# Reading a minibinder interface on a universal stress protein

A phenylalanine, flanked by two tyrosines along one helix, marks the binding site on this universal stress protein from a Poribacteria bacterium. Nearby, a target strand offers its backbone for pairing with a 63-residue minibinder.

Target sequence: MIKIKLILLPTDFSECSSQALTYALSFARRYKTKLILLHVIDADEYIAYAEESTSELSPDSRAKIIQAMKEAASESFEQFLKGQNLEGIEIETEMLEGTPFVEIARYATELSVDMIVIGTHGQTAQINPFLGSTAEKVVRQAPCPVLSVKPGEHQFVRRE

Starting binder: MTLFELLEILKKYAGNNFSIHASGDSITVSLRDEDGSVIEVEFPNDEDYSKAAKKLIKRIKKR

This is the structural model for those sequences.
């Protein structure tokens, strides 16, 4: 059996990434790995949107927006894991700021992540039968194998 | 054969040069060659992964 020590699950708390969580938990239990759930806050995109609706934001307003996004992400991690069977799994959450695919690839390299499990579409993805842009870029740039997951009736893993 | 066993074979024969796409209908394995080429193999959800694994190993060794 191959040695896998660290699995990374980048998530935006979408339904697609919830299905990917099922796969990540199954692999983490099978290989007795650590699982890191990663959320990347793309504050620049959100702030640019907010500035379209108002005049230029002050430094204090930008800081408050970023802090609110961090607090929302913390709550979202709690809800994301609620009701999941975490028995026998070492799980950590991590929050980074930046462009999602860039930070995911960088973080995976820095921590020598052995495998990335990611949902094919995020919250901002429209109806598209293939990969969303973040997942596609992660597949192309990751330093390790990537399992991308699209929700469906069939599950290719079972609960152990 | 399970998805875990497919992962074992891919790690052994392809190292880190692969990705797996799990859809509700199928598994698609993408293999990156030494020259950057990508080879994709699709497996329907009712296919015996033992045959799929042998096919993948052949494709990896041929390159």
């Amino acid at each position: 059996m191959i040695k896998i020590k660290l699995i990374l699950l980048p998530t935006d708390f979408s339904e697609c990434s919830s299905q990917a969580l099922t796969y990540a938990l199954s692999f983490a239990r099978r290989y007795k790995t650590k699982l890191i759930l990663l959320h990347v806050i793309d504050a620049d995109e959100y702030i640019a949107y907010a500035e379209e609706s108002t005049s230029e934001l002050s430094p204090d307003s930008r800081a408050k927006i970023i802090q609110a996004m961090k607090e929302a992400a913390s709550e979202s991690f709690e809800q994301f894991l609620k009701g999941q069977n975490l028995e026998g799994i070492e799980i950590e959450t991590e929050m980074l700021e930046g462009t999602p695919f860039v930070e995911i690839a960088r973080y995976a390299t820095e921590l020598s992540v052995d495998m990335i499990v990611i949902g094919t579409h995020g919250q901002t993805a429209q109806i598209n039968p293939f990969l969303g842009s973040t997942a596609e870029k992660v597949v192309r740039q990751a330093p390790c194998p990537v399992l991308s997951v699209k929700p469906g009736e069939h599950q290719f893993v079972r609960r152990e | 054969m399970t998805l875990f066993e497919l992962l074992e074979i891919l790690k052994k024969y392809a190292g880190n040069n692969f990705s797996i796409h799990a859809s509700g209908d199928s598994i698609t394995v993408s293999l990156r060659d030494e020259d950057g080429s990508v080879i994709e193999v699709e497996f329907p959800n009712d296919e015996d992964y033992s045959k799929a694994a042998k096919k993948l190993i052949k494709r990896i060794k041929k390159r």

All structures and binding effects described here are computed predictions, not measurements. Each mutant is made from, and compared with, the best design so far, called the current lead. Mutations are always in the binder.

## 1. K11N+R32L

Q: Should I expect K11N+R32L to leave binding intact, or change it?

A: Expect a large change for the worse. Asn11, on the binder's first helix, still touches target Ile2, while position 32, on its second strand, loses a glancing contact with target Val139. Other contacts shift, but none clearly explains so large a drop.

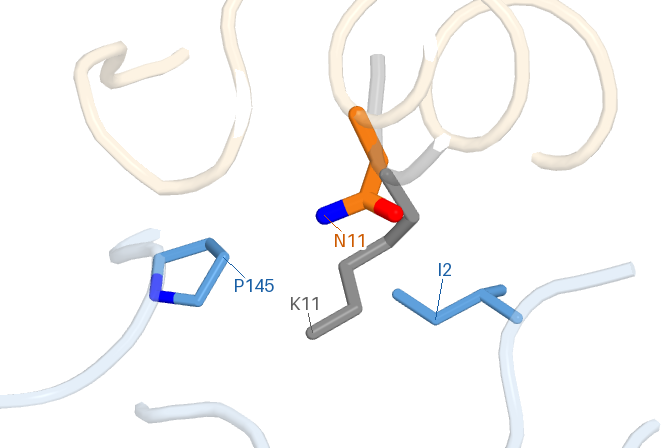
K11N beside target Ile2 and Pro145, with the old side chain gray, the new one orange and target residues blue. Each close-up shows one of several predicted models, with close polar atoms joined by dashes; the description keeps to bonds found in a majority of the models.

## 2. H21E+A22V

Q: After H21E+A22V, does predicted binding go down?

A: No, it goes up. On the binder's first strand, Val22 keeps alanine's backbone hydrogen bonds and exchanges target Phe156 for Leu147 and Val149. Glu21 gives up target Thr120 and a hydrogen bond to Ser148, resting instead against Ser148 and Lys150. Valine may fill the nonpolar space better, though neither mutation is tested alone. Both carry forward.

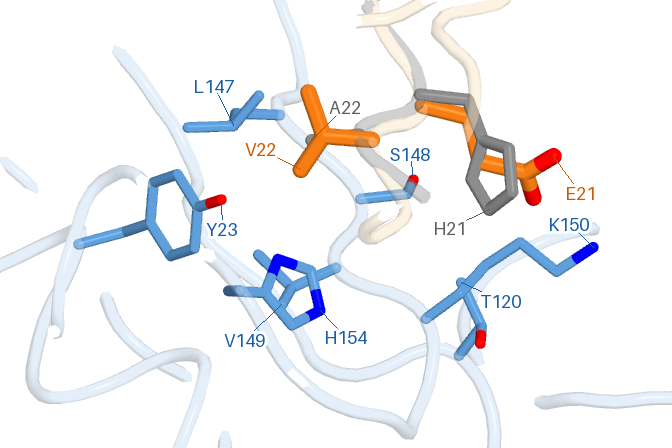
H21E+A22V among target Tyr23, Thr120 and Leu147 through Lys150.

## 3. V22T+E47D

Q: Does V22T+E47D retain less predicted affinity than the current lead?

A: Yes, it retains less. Thr22 resembles valine in shape but is more polar, and it hydrogen-bonds to target Tyr23 while losing Leu147. In a binder loop, the shorter Asp47 loses glutamate's contact with target Gln155 and salt bridge to Arg159. Either loss could matter.

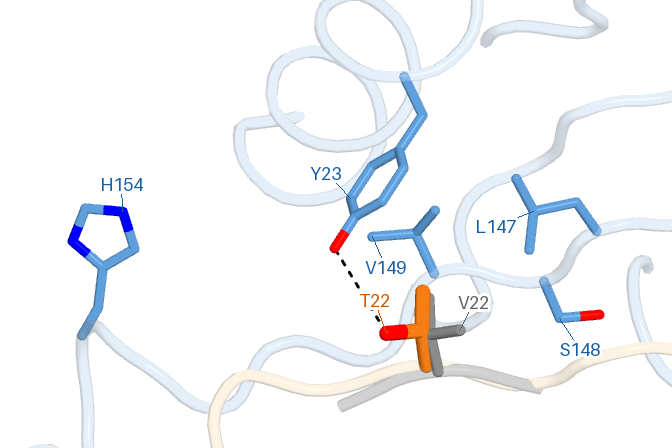
V22T near target Tyr23, Leu147 and Val149.

## 4. L3E+F4L

Q: What does L3E+F4L do to modelled binding?

A: It greatly impairs it. On the binder helix, Glu3 trades leucine's packing against target Tyr23 and Phe27 for polar bonds to Arg30 and Tyr31. Leu4 keeps only target Tyr31 from phenylalanine's broad patch and shifts toward Ile2 and Ile4. The new bonds apparently cannot replace the buried nonpolar surface.

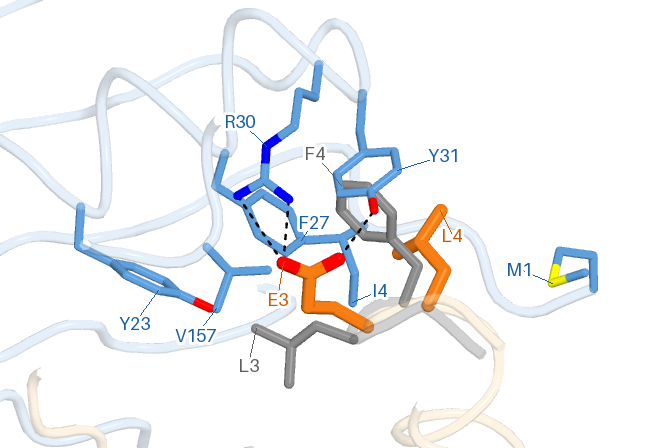
L3E+F4L near target Tyr23, Phe27, Arg30 and Tyr31, with the old binder laid onto the new pose.

## 5. V22K+E47F

Q: Is V22K+E47F likely to hurt the interaction?

A: Yes, it is predicted to hurt badly. Lys22 preserves the backbone pairing but loses target Leu147 and Val149, and Phe47 cannot make the salt bridge to target Arg159. A charge at binder position 22 probably suits its nonpolar neighbours poorly.

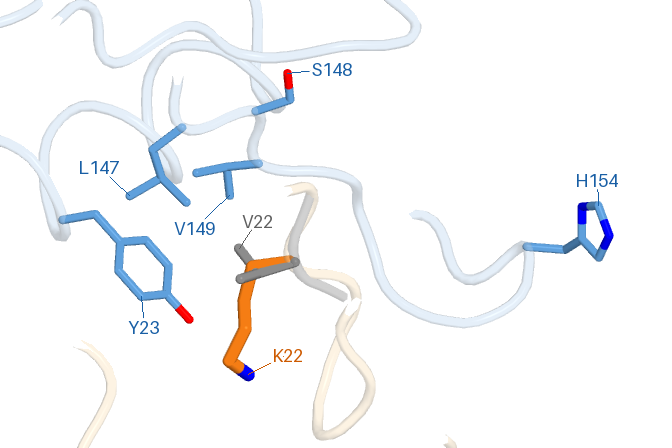
V22K beside target Tyr23, Leu147 and Val149.

## 6. F4I+F18L

Q: What's the binding verdict on F4I+F18L?

A: Unfavorable: much weaker predicted binding. Binder Ile4 loses target Ser26, Arg30 and Phe156. On the first strand, Leu18 still meets target Pro145 and adds a backbone hydrogen bond with Val146. Removing two aromatic rings may leave the interface underfilled.

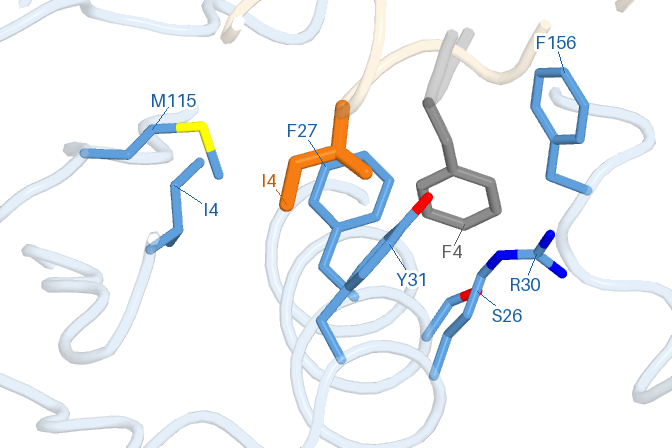
F4I among target Ser26, Phe27, Arg30, Tyr31 and Phe156.

## 7. K11M+E21Y

Q: Should I expect K11M+E21Y to preserve binding, or change it?

A: Expect a change for the worse. Met11 adds target Ile4 and Pro145, and Tyr21 adds target Thr120. However, binder Val22 loses target Val149, and binder Glu47 loses target Gln155. Extra local contact may come at the expense of fit elsewhere.

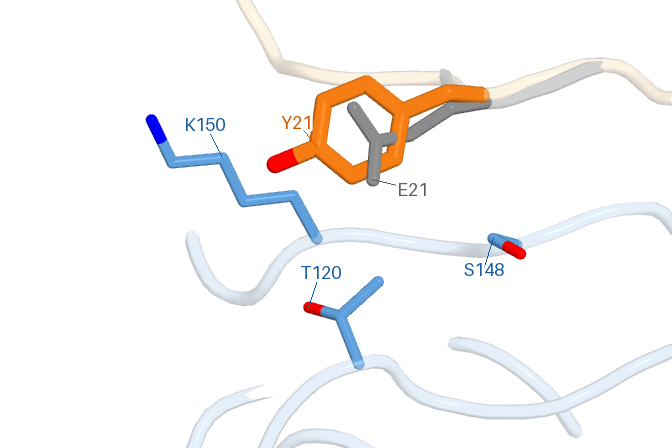
E21Y beside target Thr120, Ser148 and Lys150.

## 8. S19A+I20L

Q: After S19A+I20L, does predicted binding fall?

A: Yes, it falls. On the pairing strand, Ala19 touches target Val139 where serine touches Val146. Leu20 keeps isoleucine's backbone bonds to target Val146 and Ser148 and its contact with Leu147. The contacts explain little, though isoleucine generally favors a strand more than leucine does.

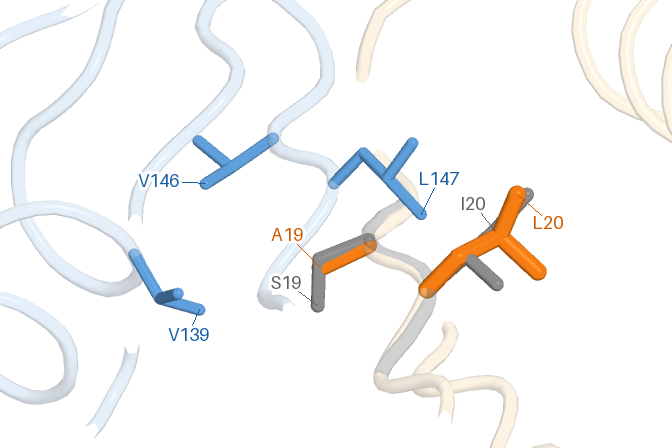
S19A+I20L near target Val139, Val146 and Leu147.

## 9. S26T+D48E

Q: Does S26T+D48E retain less computed affinity than the current lead?

A: No, it retains about the same. Binder positions 26, on the second strand, and 48, in a loop, make no lasting target contact before or after, which may explain the tolerance. The current lead stays.

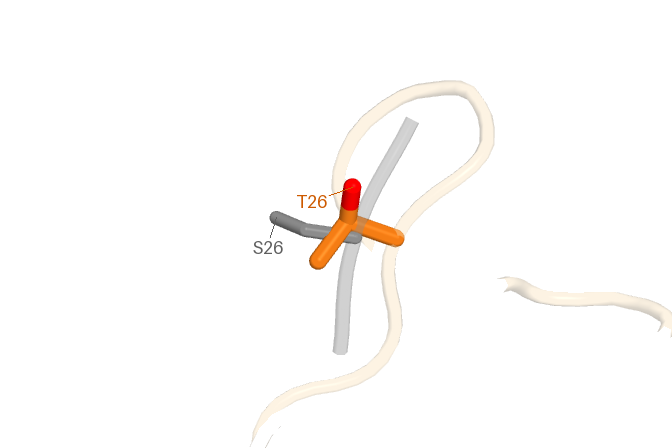
S26T, with no target residue close enough to draw.

## 10. S23G+G24E

Q: What does S23G+G24E do to modelled binding?

A: It leaves it essentially unchanged. In the loop after the pairing strand, Gly23 only grazes target Lys150, against which serine rests. Glu24 gains a hydrogen bond to the backbone of target Glu153 but sits near its negative charge. These effects may cancel, and neither mutation is kept.

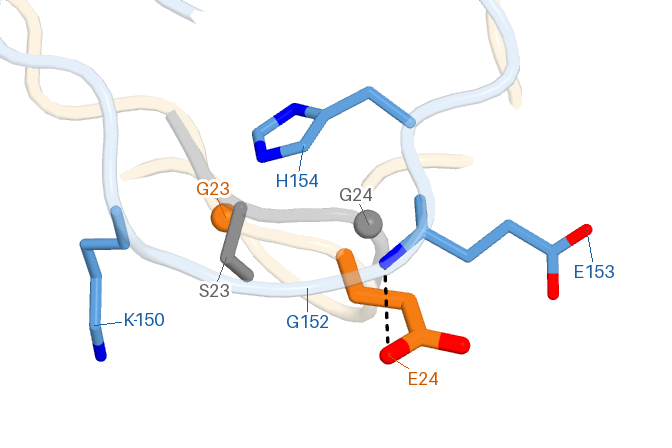
S23G+G24E beside target Lys150, Glu153 and His154.

## 11. F4Q+E8W

Q: Is F4Q+E8W likely to harm the interaction?

A: Yes, the predicted harm is large. Gln4 hydrogen-bonds to target Ser26 but loses the ring's packing against Tyr31 and Phe156. One helical turn along, Trp8 still touches target Ile2 and Tyr31, without glutamate's salt bridge to Arg30 or hydrogen bond to Tyr31. Both mutations may contribute.

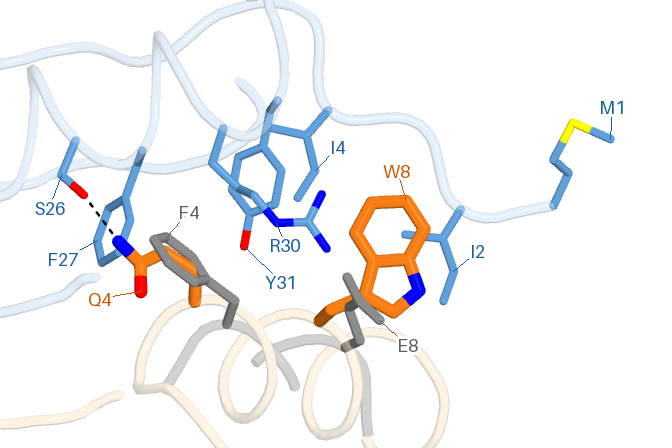
F4Q+E8W among target Ile2, Ser26, Phe27, Arg30 and Tyr31.

## 12. F4I+E8D

Q: What's the binding verdict on F4I+E8D?

A: Unfavorable: weaker predicted binding. Binder Ile4 reaches neither Ser26 nor Phe156 of the target. Asp8 keeps the hydrogen bond to target Tyr31 but loses Ile2 and the Arg30 salt bridge. Shortening both side chains seems to cover this patch less well.

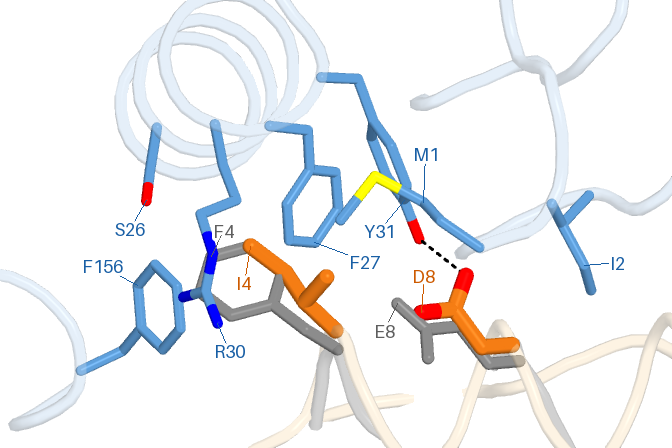
F4I+E8D near target Ile2, Phe27, Arg30, Tyr31 and Phe156.

## 13. F4Q+V22Q

Q: Should I expect F4Q+V22Q to leave binding intact, or alter it?

A: Expect it to become much worse. Gln4 hydrogen-bonds to target Ser26 and Gln22 to target Tyr23, but between them they surrender packing against target Tyr31, Phe156, Leu147 and Val149. Binder Glu47 also loses its salt bridge. Hydrogen bonds again look like a poor exchange for nonpolar contact.

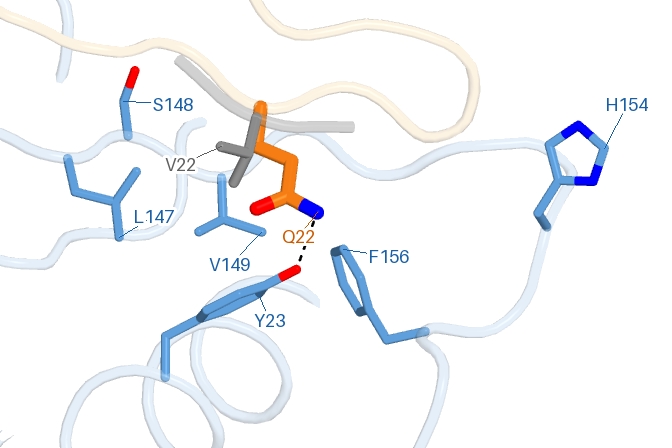
V22Q beside target Tyr23, Leu147 and Val149.

## 14. F4R+I20D

Q: After F4R+I20D, does predicted binding drop?

A: Yes, sharply. The binder can no longer be placed reliably, so its new contacts are unknown. In the current lead, Phe4 covers the patch around target Phe27 and Ile20 lies against target Leu147. Burying charges in those places is probably costly.

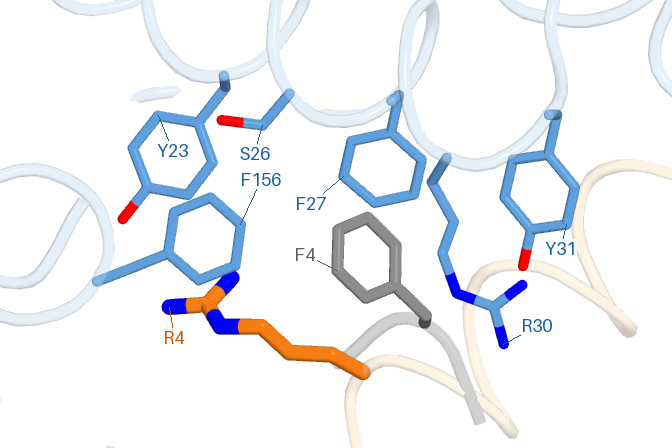
F4R near target Phe27, Arg30 and Tyr31, with the mutant laid onto the earlier design's pose.

## 15. L3M+I20E

Q: Does L3M+I20E retain less predicted affinity than the current lead?

A: Yes, far less, and no trustworthy binding arrangement emerges. Methionine could plausibly stand in for binder Leu3 against target Tyr23 and Phe27. The charge of Glu20 beside target Leu147 is the likelier problem, although it is not tested alone.

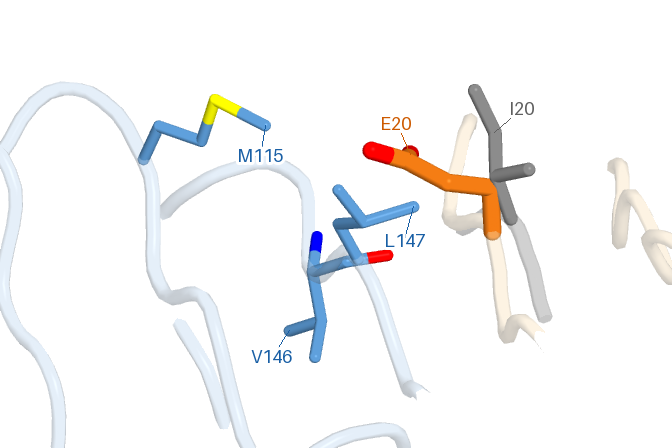
I20E near target Met115, Val146 and Leu147, with the mutant laid onto the earlier design's pose.

## 16. S23L+E47R

Q: What does S23L+E47R do to modelled binding?

A: It impairs it. Leu23 touches target Lys150 as serine does. Arg47 keeps target Gln155 but loses the salt bridge to Arg159, as expected from a charge reversal. Binder Val22 also slips off target Leu147 and Val149, which may add to the cost.

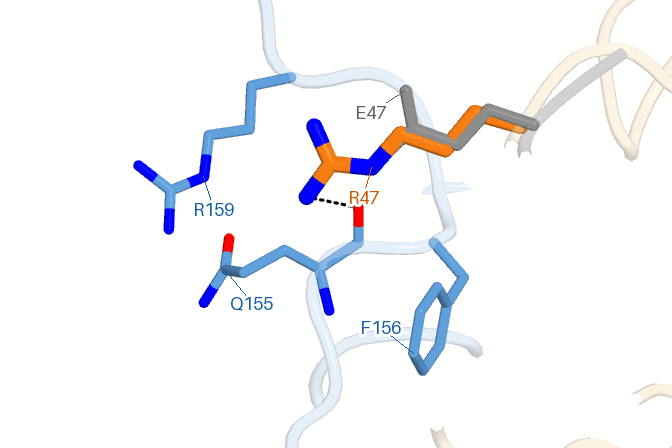
E47R beside target Gln155, Phe156 and Arg159.

## 17. L7F+E8D

Q: Is L7F+E8D likely to hurt the interaction?

A: No, it is predicted to help. On the binder helix, Phe7 keeps leucine's contacts with target Ile2, Phe27 and Met115 and also reaches Pro145. Asp8 loses the salt bridge to target Arg30 but holds Tyr31, touches Met1 and hydrogen-bonds to the Ile2 backbone. The larger ring may fill the nonpolar surface better, though its share is not isolated. Both mutations carry forward.

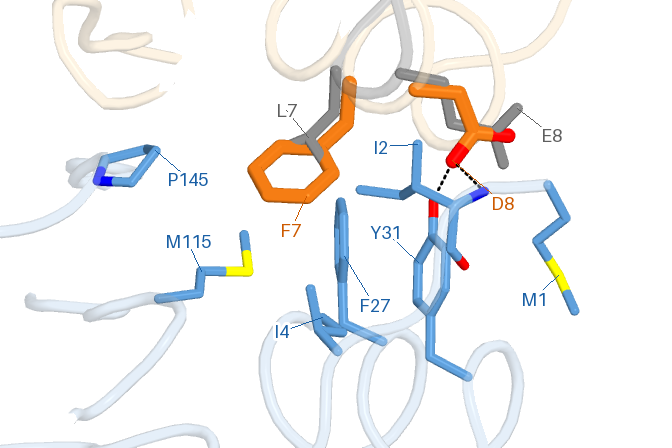
L7F+E8D among target Met1, Ile2, Phe27, Tyr31, Met115 and Pro145.

## 18. I27A+N45E

Q: What's the binding verdict on I27A+N45E?

A: Unfavorable: far weaker predicted binding. Neither position steadily touches the target in the current lead, and the new loop residue Glu45 merely brushes target Gln155. Yet binder Phe4 loses packing against target Tyr31 and Phe156. Trimming Ile27 on the second strand may disturb the binder's own core.

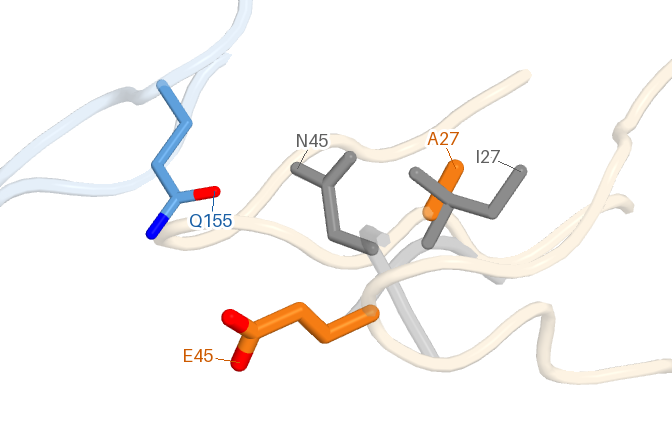
I27A+N45E, shown with target Gln155.

## 19. G24P+N45E

Q: Should I expect G24P+N45E to preserve binding, or change it?

A: Expect a change for the worse. Pro24 lies against target Pro151 through His154, a loop that glycine hardly reaches. Glu45 grazes target Gln155, and binder Asp8 loses target Met1. The contacts offer no clear cause, though proline may strain a turn suited to glycine.

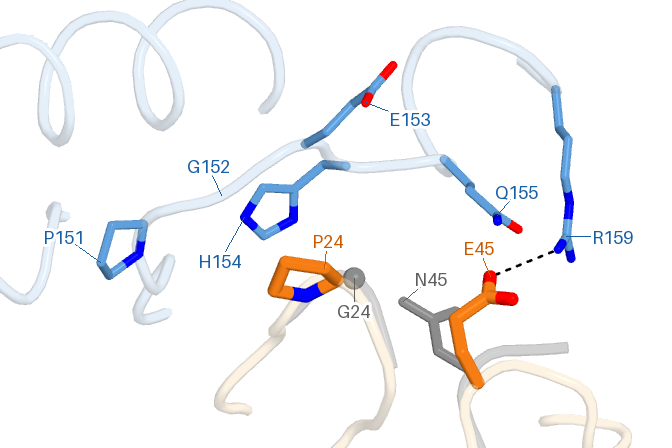
G24P+N45E near target Pro151 through Gln155 and Arg159.

## What this target wants

The best design overall is mutant 17, which carries L7F+E8D+H21E+A22V. It is predicted to bind far better than the starting binder, and its interface is modelled with confidence.

Final binder: MTLFELFDILKKYAGNNFSIEVSGDSITVSLRDEDGSVIEVEFPNDEDYSKAAKKLIKRIKKR

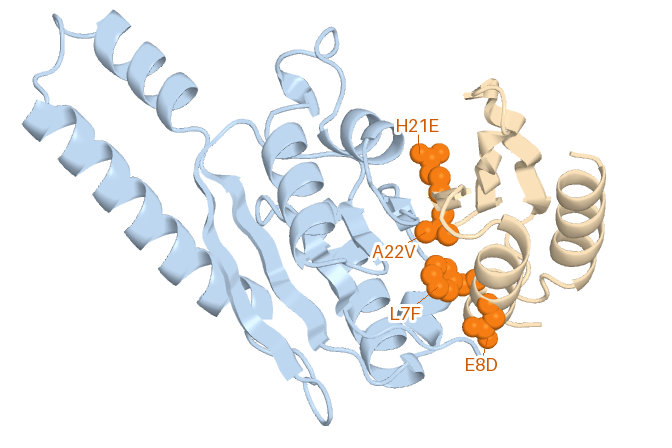
The whole final complex, with the target pale blue, the binder pale orange and side chains that differ from the start as orange spheres.

The predictions favor a binder helix with a bulky nonpolar face: Leu3, Phe4 and Phe7 gathered around target Phe27. Every mutant replacing Phe4 fares worse, though each carries a second mutation. Binder position 8 suits an acidic side chain that hydrogen-bonds to target Tyr31, with aspartate favored in combination with Phe7.

They also favor a binder strand whose backbone pairs with target Val146, Ser148 and Lys150. Here the branched, nonpolar Ile20 and Val22 cover target Leu147 and Val149, with binder Glu21 between them. At the edge, binder Glu47 has the length and charge to reach target Arg159.

The predictions argue against charged or polar side chains at binder positions 3, 4, 20 and 22, and against shortening Glu47 or removing its negative charge. They also suggest caution over trimming binder Ile27 or stiffening Gly24, although both mutants share N45E, which could itself be responsible.